# Fitting an antibody to a plasmid stabilization protein

How does a binder cover a surface where greasy side chains lie among charged ones? Burying the former pays, while burying the latter costs water that polar partners must replace. This is the problem posed by a largely helical site on a plasmid stabilization protein from Haliea, or possibly one domain of it.

Target: MLFGRQKPNQGCLPIEAAENPPFPSLTSLRHPEVEIKLLKLAQLEFEEAVTYYESEQIGLGGRFRSEVLRSISRIQQFPIAYQQFSPGTRRCLIAKFPYGIIYHYSPEQDEIVIVAIAHLHRRPDYWVSRES

Starting antibody Fv: VH: QVQLQQSDAELVKPGASVKISCKASGYNFTGFNMHWVKQKPEQGLEWIGYINPKKGKTKYNEKFKGKATLTADKSSSTAYMQLNSLTSEDSAVYFCKMQFFEYWGQGTTLTVSS VL: DIVMTQSQKFMSTSLGNRVSVTCKASQNVGFFVAWFQQKPGQSPKTLIYSTFIQHSGVPDRFTGSGSGTDFTLTINNVQSEDLAEYFCQQDNSLPQTFGGGTKLEIK

Folding the sequences together gives this model.
């Protein structure tokens, strides 16, 4: 008899989609708006990714932009819902794309700083030098 | 650096047609939709439509269907808007605008005068 | 069509003040809002896109906030060159639609 069955390899080649925890509908909650700030390097990563995906397929850059903005909306509503990641940061995975949003939440300043919009295959702390 | 250079101002008679150009530089022209916007003096901005320069796909605001025709020439990185059957209501400044990153052309003033 | 409403047509302020220009969408547009500055005789200049992303070369004193239906452009430390008209735009749904504009005057 063979030893117990191995599960199929779940580590497919590049992750095309990300899963976030379920959250209440945006229309069911009304909060004072937490301010969103985006570090310049995170903005460049975002713009590069939009450009890349649009060049690969018409409309795909637009879909990436939409998923990033929807993820940021969820972060704004539930800033502590996502797992702590690197020192002082949390990561929200972006649906349908192999990217995560790395952010810092400051409850005292009522703000969220987007530190990176990172491809999941990058080293998980490459943004640490960006934090002040 | 992204630049959108539009053609010069036009003075035309009612009933004529005009073709406004928008030459793009500093980015991959075929990688982004090109939008067109109308602004009348002392009035708001109206979205006319867009063209995808790679495939030629267009979308129009219903208000401008039949009035505006959008085309693009990949080899010259130039988008065009033709306006037909001109009336005084078509007198305005017309802008091209890059999708997503929102770079604007300098505008082309169209004056329709009898 | 989504109506973008800028209820303040005119605003007046002094140098160094903080000013908030507001825009309300008739339905939820997420973060799909941009802000433009337009000076007389000039084309619009993008200040902010995607609600909070500063456009290239825009001073840090311009910030954007909001989501869904309520959006704000904040101008900190107002300078004399900020004399202009300010427009919001949504690109969540076609047709793209613009606010009516807010003219900022500086005493």

All structures and outcomes here are computed predictions about the interface, not measurements. Numbering runs sequentially along each chain, without an antibody scheme. Each trial is compared with the baseline, the best design so far.

## The heavy-chain loops

Problem: Does heavy-chain K54R/F100Y make a better or a worse predicted binder?

Solution: A better one, and it becomes the baseline. In CDR-H2, lysine only grazes target S55, whereas arginine lies against target I58. In CDR-H3, tyrosine gives up packing on target V50, E54 and G61, but keeps G62 and R65 and hydrogen-bonds to the G62 backbone. Its hydroxyl plausibly suits backbone left exposed by glycine. Light-chain Q54 and D60 also gain polar contacts with target K40. Neither mutation can take sole credit.

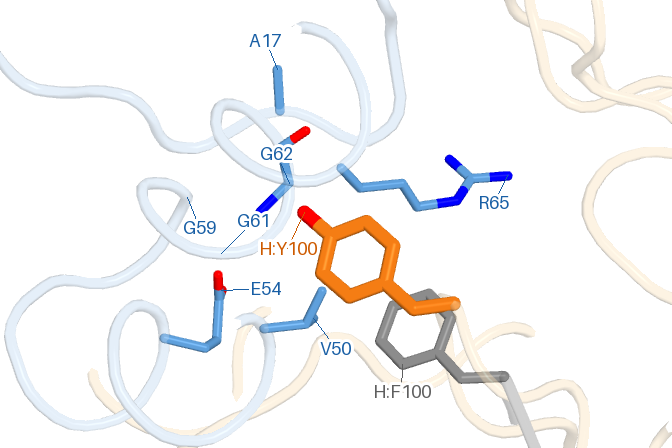
Heavy-chain F100Y near target E54, G62 and R65, with the old side chain gray, the new one orange and target residues blue. In every panel, a dashed line is a polar contact in that particular model; only those that persist from model to model count as bonds in the text.

Problem: Does heavy-chain N33W damage predicted binding?

Solution: It does, so the baseline stays. This CDR-H1 asparagine merely brushes target A17 and A18. Tryptophan reaches target I58, but heavy-chain F32 loses target T51, suggesting that the bulky ring disturbs its neighbor.

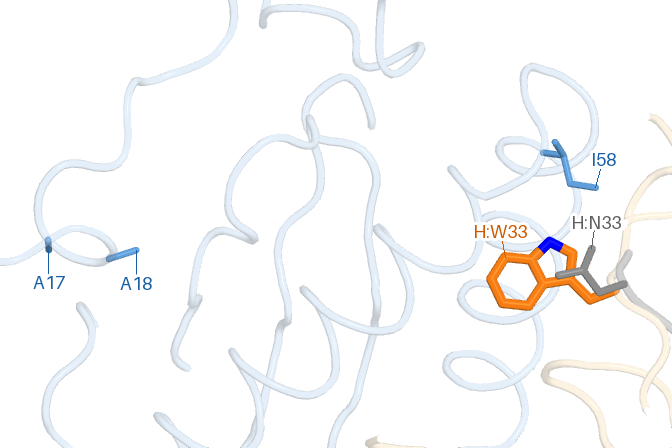
Heavy-chain N33W with target A17, A18 and I58.

## Around the target's R65 and I72

Problem: Would ordering light-chain F52L give us a better binder?

Solution: No, a worse one is predicted. The CDR-L2 phenylalanine spans target I36 on a strand and I72 on a helix. Leucine holds only I36, and although light-chain F31 now touches I36 too, the smaller side chain seems unable to bridge this hydrophobic patch.

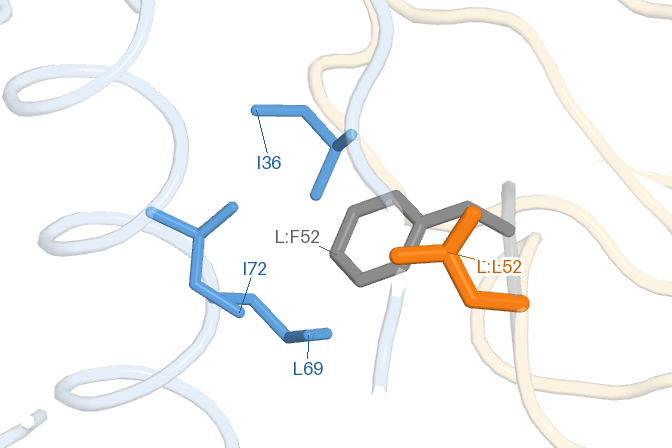
Light-chain F52L with target I36, L69 and I72.

Problem: Is the binder expected to be better or worse with heavy-chain Y100E?

Solution: Worse. Glutamate forms a salt bridge with target R65, but loses tyrosine's packing on G62 and R65 and its backbone hydrogen bond. Charge pairing apparently cannot replace the ring, perhaps because light-chain D91 already partners that arginine.

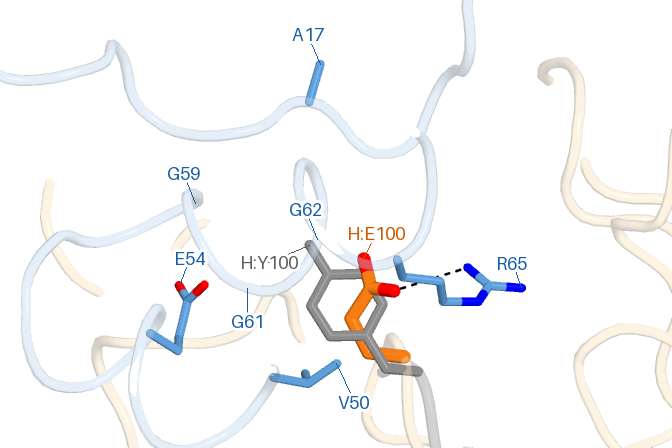
Heavy-chain Y100E with target E54, G62 and R65.

Problem: Does light-chain Y49N harm modelled binding?

Solution: Yes, it suffers. This framework tyrosine hydrogen-bonds to target E47, while asparagine only skims target R65. An amide can donate hydrogen bonds too, but here it probably lacks the reach.

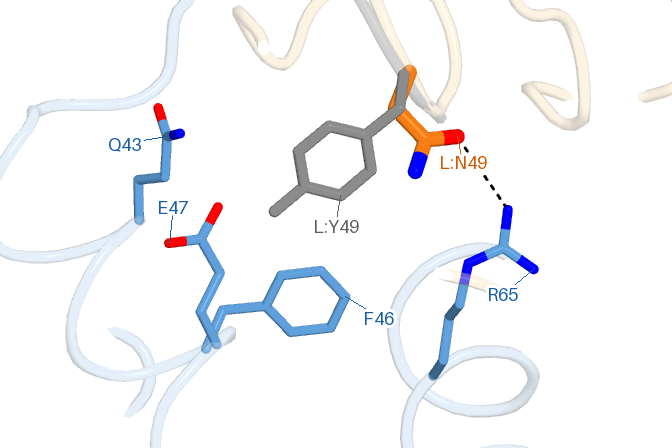
Light-chain Y49N with target Q43, F46, E47 and R65.

Problem: Would light-chain F32S/N92Y buy us a better binder?

Solution: No, the prediction is worse. In CDR-L1, phenylalanine covers target N20, F23, R65, S66 and L69; serine hardly reaches R65. In CDR-L3, asparagine's backbone hydrogen bond to target N20 disappears, and tyrosine finds no lasting partner. The pose also shifts. Losing the broad aromatic surface is a likely cost, though the two mutations cannot be separated.

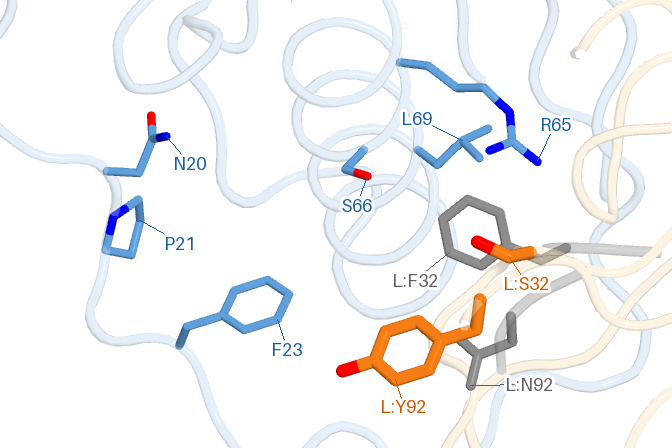
Light-chain F32S/N92Y with target N20, F23, R65, S66 and L69.

## CDR-H1 and the helix facing it

Problem: Does heavy-chain G31I turn this into a better or a worse predicted binder?

Solution: A better one, which we carry forward. Glycine scarcely meets target E54, while isoleucine rests on T51, E54 and S55, plausibly filling empty space along the helix. The pose shifts, and heavy-chain Y100 gains packing and a hydrogen bond with target E54. Some contacts go, including heavy-chain R54 with target I58 and light-chain Q54 with target K40, while light-chain F31 trades target I72 for R70.

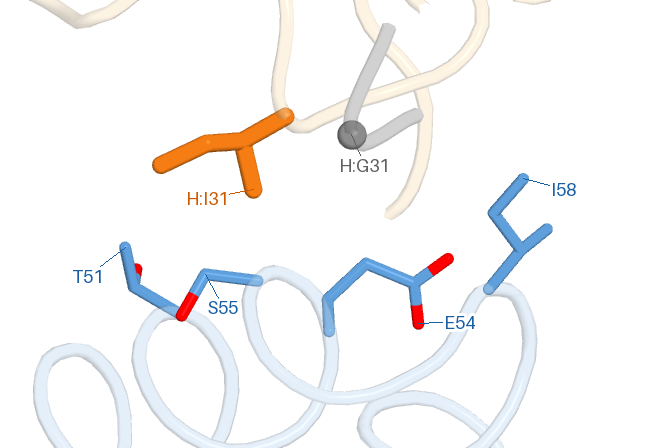
Heavy-chain G31I with target T51, E54, S55 and I58.

Problem: Does heavy-chain N33A weaken predicted binding?

Solution: No, it holds steady, and we keep the baseline. Neither asparagine nor alanine makes a lasting target contact. Given the tryptophan result, this position seems to tolerate trimming better than added bulk.

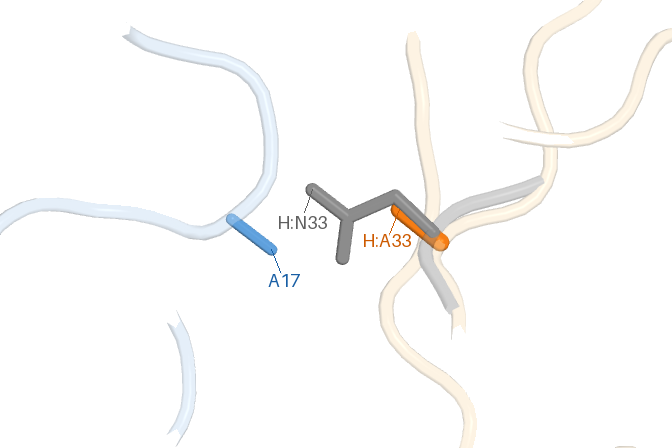
Heavy-chain N33A near target A17, with the old binder laid onto the new pose.

Problem: Would ordering heavy-chain F32R improve on what we have?

Solution: No, a worse binder is expected. Phenylalanine packs on target T51 and E54; arginine hydrogen-bonds to T51 and forms no salt bridge with E54. Heavy-chain Y100 also stops packing on target E54, and light-chain S50 loses its hydrogen bond to target R65. The ring may support contacts beyond its own.

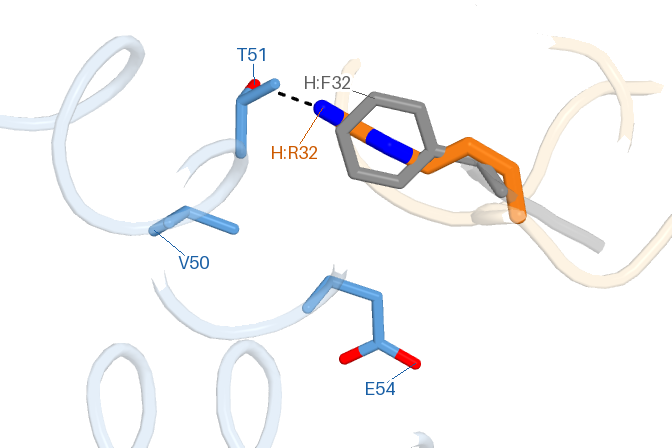
Heavy-chain F32R with target V50, T51 and E54.

## CDR-H3 and the light-chain loops

Problem: Is heavy-chain F101H with light-chain D91G predicted to be better or worse?

Solution: Worse. Histidine preserves phenylalanine's packing on target E47 and V50, but glycine removes the salt bridge to target R65. Heavy-chain Y100 also loses its hydrogen bonds to target E54 and G62. Depriving R65 of its countercharge is a reasonable suspect, though histidine may contribute.

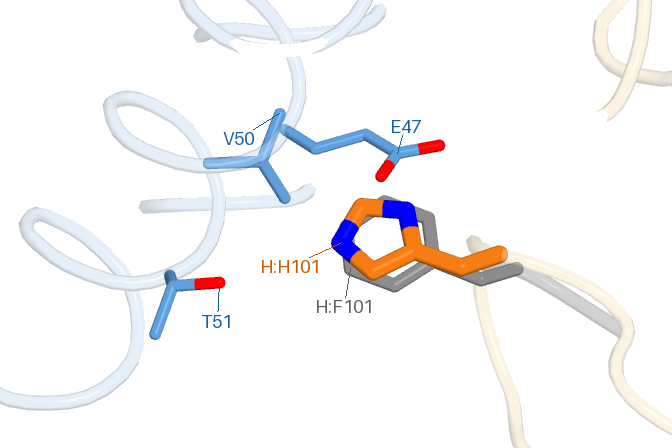
Heavy-chain F101H with target E47, V50 and T51.

Problem: Does light-chain F31M damage computed binding?

Solution: It doesn't; binding improves, giving a new baseline. Phenylalanine touches target L69, R70 and S73, whereas methionine swaps R70 for I72. Light-chain F52 gains target L38, although light-chain T63 loses target E35. A flexible hydrophobic chain probably settles into this patch more easily than a rigid ring.

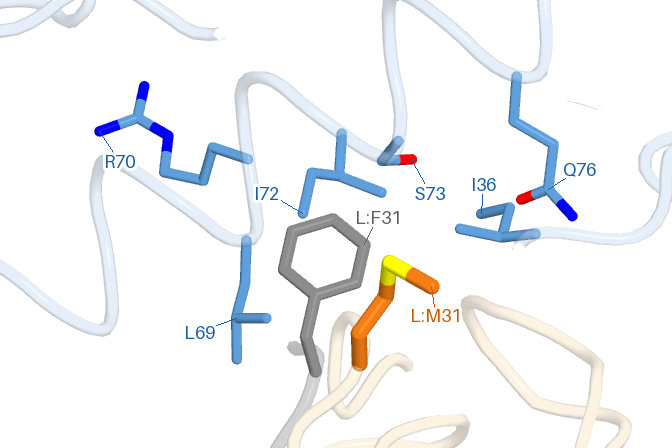
Light-chain F31M with target L69, R70, I72 and S73.

Problem: Would heavy-chain Y100N/F101Y give us a better binder?

Solution: No, it is modelled as worse. Asparagine only grazes target V50 and R65, surrendering tyrosine's packing and its hydrogen bonds to E54 and G62. The new tyrosine at 101 keeps target E47, loses V50, and hydrogen-bonds to T51 and the E47 backbone. Those bonds apparently fail to cover the losses, though this pair cannot judge F101Y alone.

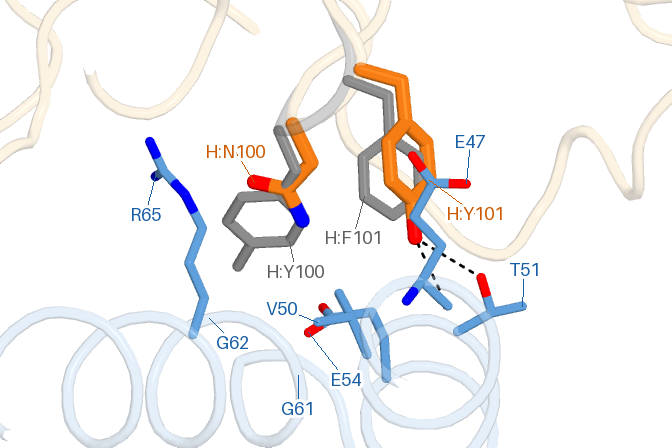
Heavy-chain Y100N/F101Y with target E47, V50, T51, E54, G62 and R65.

Problem: Does light-chain I53L make a better or a worse binder?

Solution: Neither; predicted binding is comparable, and isoleucine stays. Both isomers pack on target L38, Q43 and F46, suggesting that hydrophobic volume matters more here than branching. A new hydrogen bond from light-chain Y49 to target Q43 brings no evident gain.

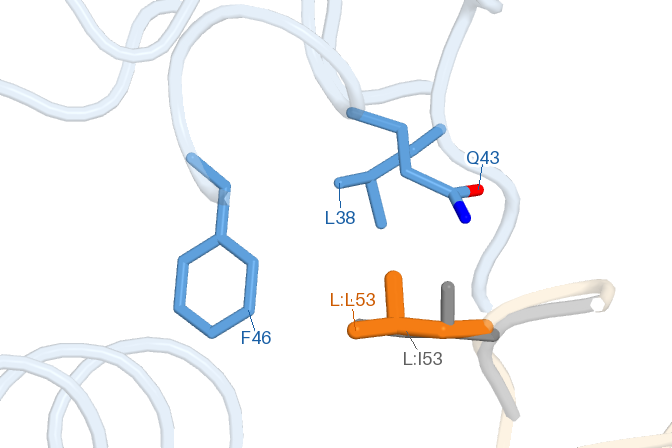
Light-chain I53L with target L38, Q43 and F46.

## CDR-L2, CDR-H2 and CDR-H1

Problem: Does heavy-chain R54K with light-chain S50R hurt predicted binding?

Solution: Yes, severely, and the antibody takes a different pose. In the current baseline, heavy-chain R54 hydrogen-bonds to the target E54 backbone and packs on I58; lysine ends up against target E33. Light-chain S50 hydrogen-bonds to target R65 and touches L69; arginine only brushes K40 and L44. Since the starting design accommodates the lysine, crowding and repulsion between the new arginine and target R65 seem the likelier cause, though this is not isolated.

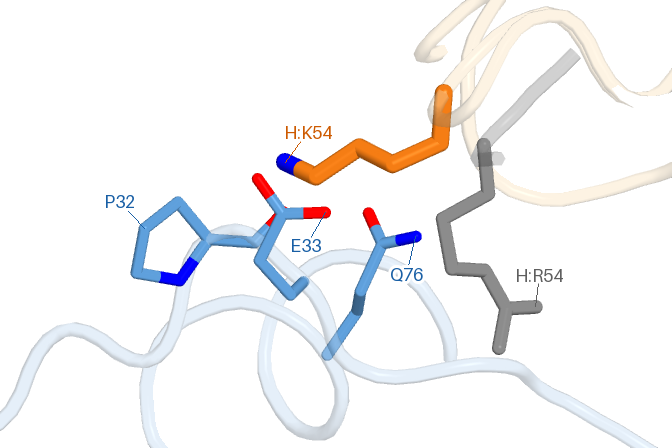
Heavy-chain R54K with target P32, E33 and Q76, the old binder laid onto the new pose.

Problem: Would ordering heavy-chain F32Q get us a better binder?

Solution: No, a worse one by prediction. Glutamine loses the ring's packing on target T51 and E54 and makes no stable contact instead. Heavy-chain Y100 gains target V50, while light-chain F52 loses target L69. As with arginine, a flexible polar chain seems a poor substitute for a flat surface.

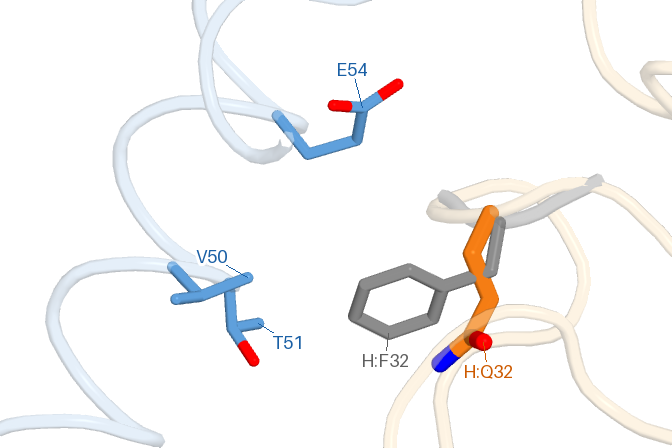
Heavy-chain F32Q with target V50, T51 and E54.

Problem: Is heavy-chain F32T/N52R expected to make a better or a worse binder?

Solution: A far worse one. Threonine loses hold of target T51 and E54, while arginine packs on target I58 just as asparagine does. The missing ring fits the other results at this position, but the contacts do not explain the size of the drop, and N52R may share responsibility.

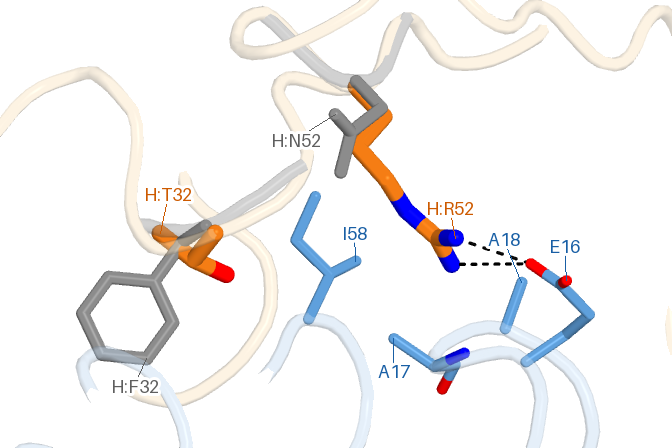
Heavy-chain F32T/N52R with target E16, A17, A18 and I58, the old binder laid onto the new pose.

## What this target wants

The best design carries heavy-chain G31I/K54R/F100Y and light-chain F31M. It is predicted to bind far better than the start, with a confidently modelled interface.

Its sequence: VH: QVQLQQSDAELVKPGASVKISCKASGYNFTIFNMHWVKQKPEQGLEWIGYINPRKGKTKYNEKFKGKATLTADKSSSTAYMQLNSLTSEDSAVYFCKMQYFEYWGQGTTLTVSS VL: DIVMTQSQKFMSTSLGNRVSVTCKASQNVGMFVAWFQQKPGQSPKTLIYSTFIQHSGVPDRFTGSGSGTDFTLTINNVQSEDLAEYFCQQDNSLPQTFGGGTKLEIK

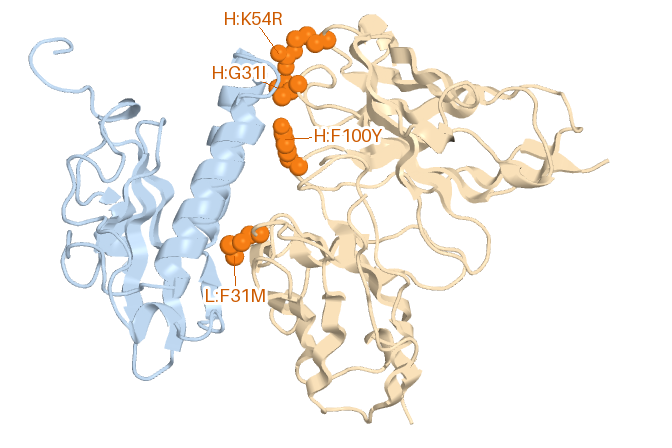
The whole final complex, with the target pale blue, the binder pale orange and side chains that differ from the start as orange spheres.

On the heavy chain, the predictions favor isoleucine at 31 and phenylalanine at 32 against target T51 and E54, and tyrosine at 100, which combines packing on R65 with hydrogen bonds to E54 and G62. Heavy-chain F101 covers target E47 and V50, and N52, R54 and K55 gather around target I58, though their individual worth is untested.

On the light chain, they favor flexible methionine at 31, aromatic phenylalanine at 52 and isoleucine or leucine at 53 over the target's I36, L38, F46, L69 and I72. Light-chain Y49 supplies the reach to target E47. Target R65 appears best served by light-chain F32, a small polar S50 and an acidic D91, although that evidence comes from paired mutations.

The predictions argue against tryptophan at heavy-chain 33, probably against positive charge beside target R65, and against trading the rings at heavy-chain 32 and 100 for polar chains, even when the trade creates a hydrogen bond or salt bridge.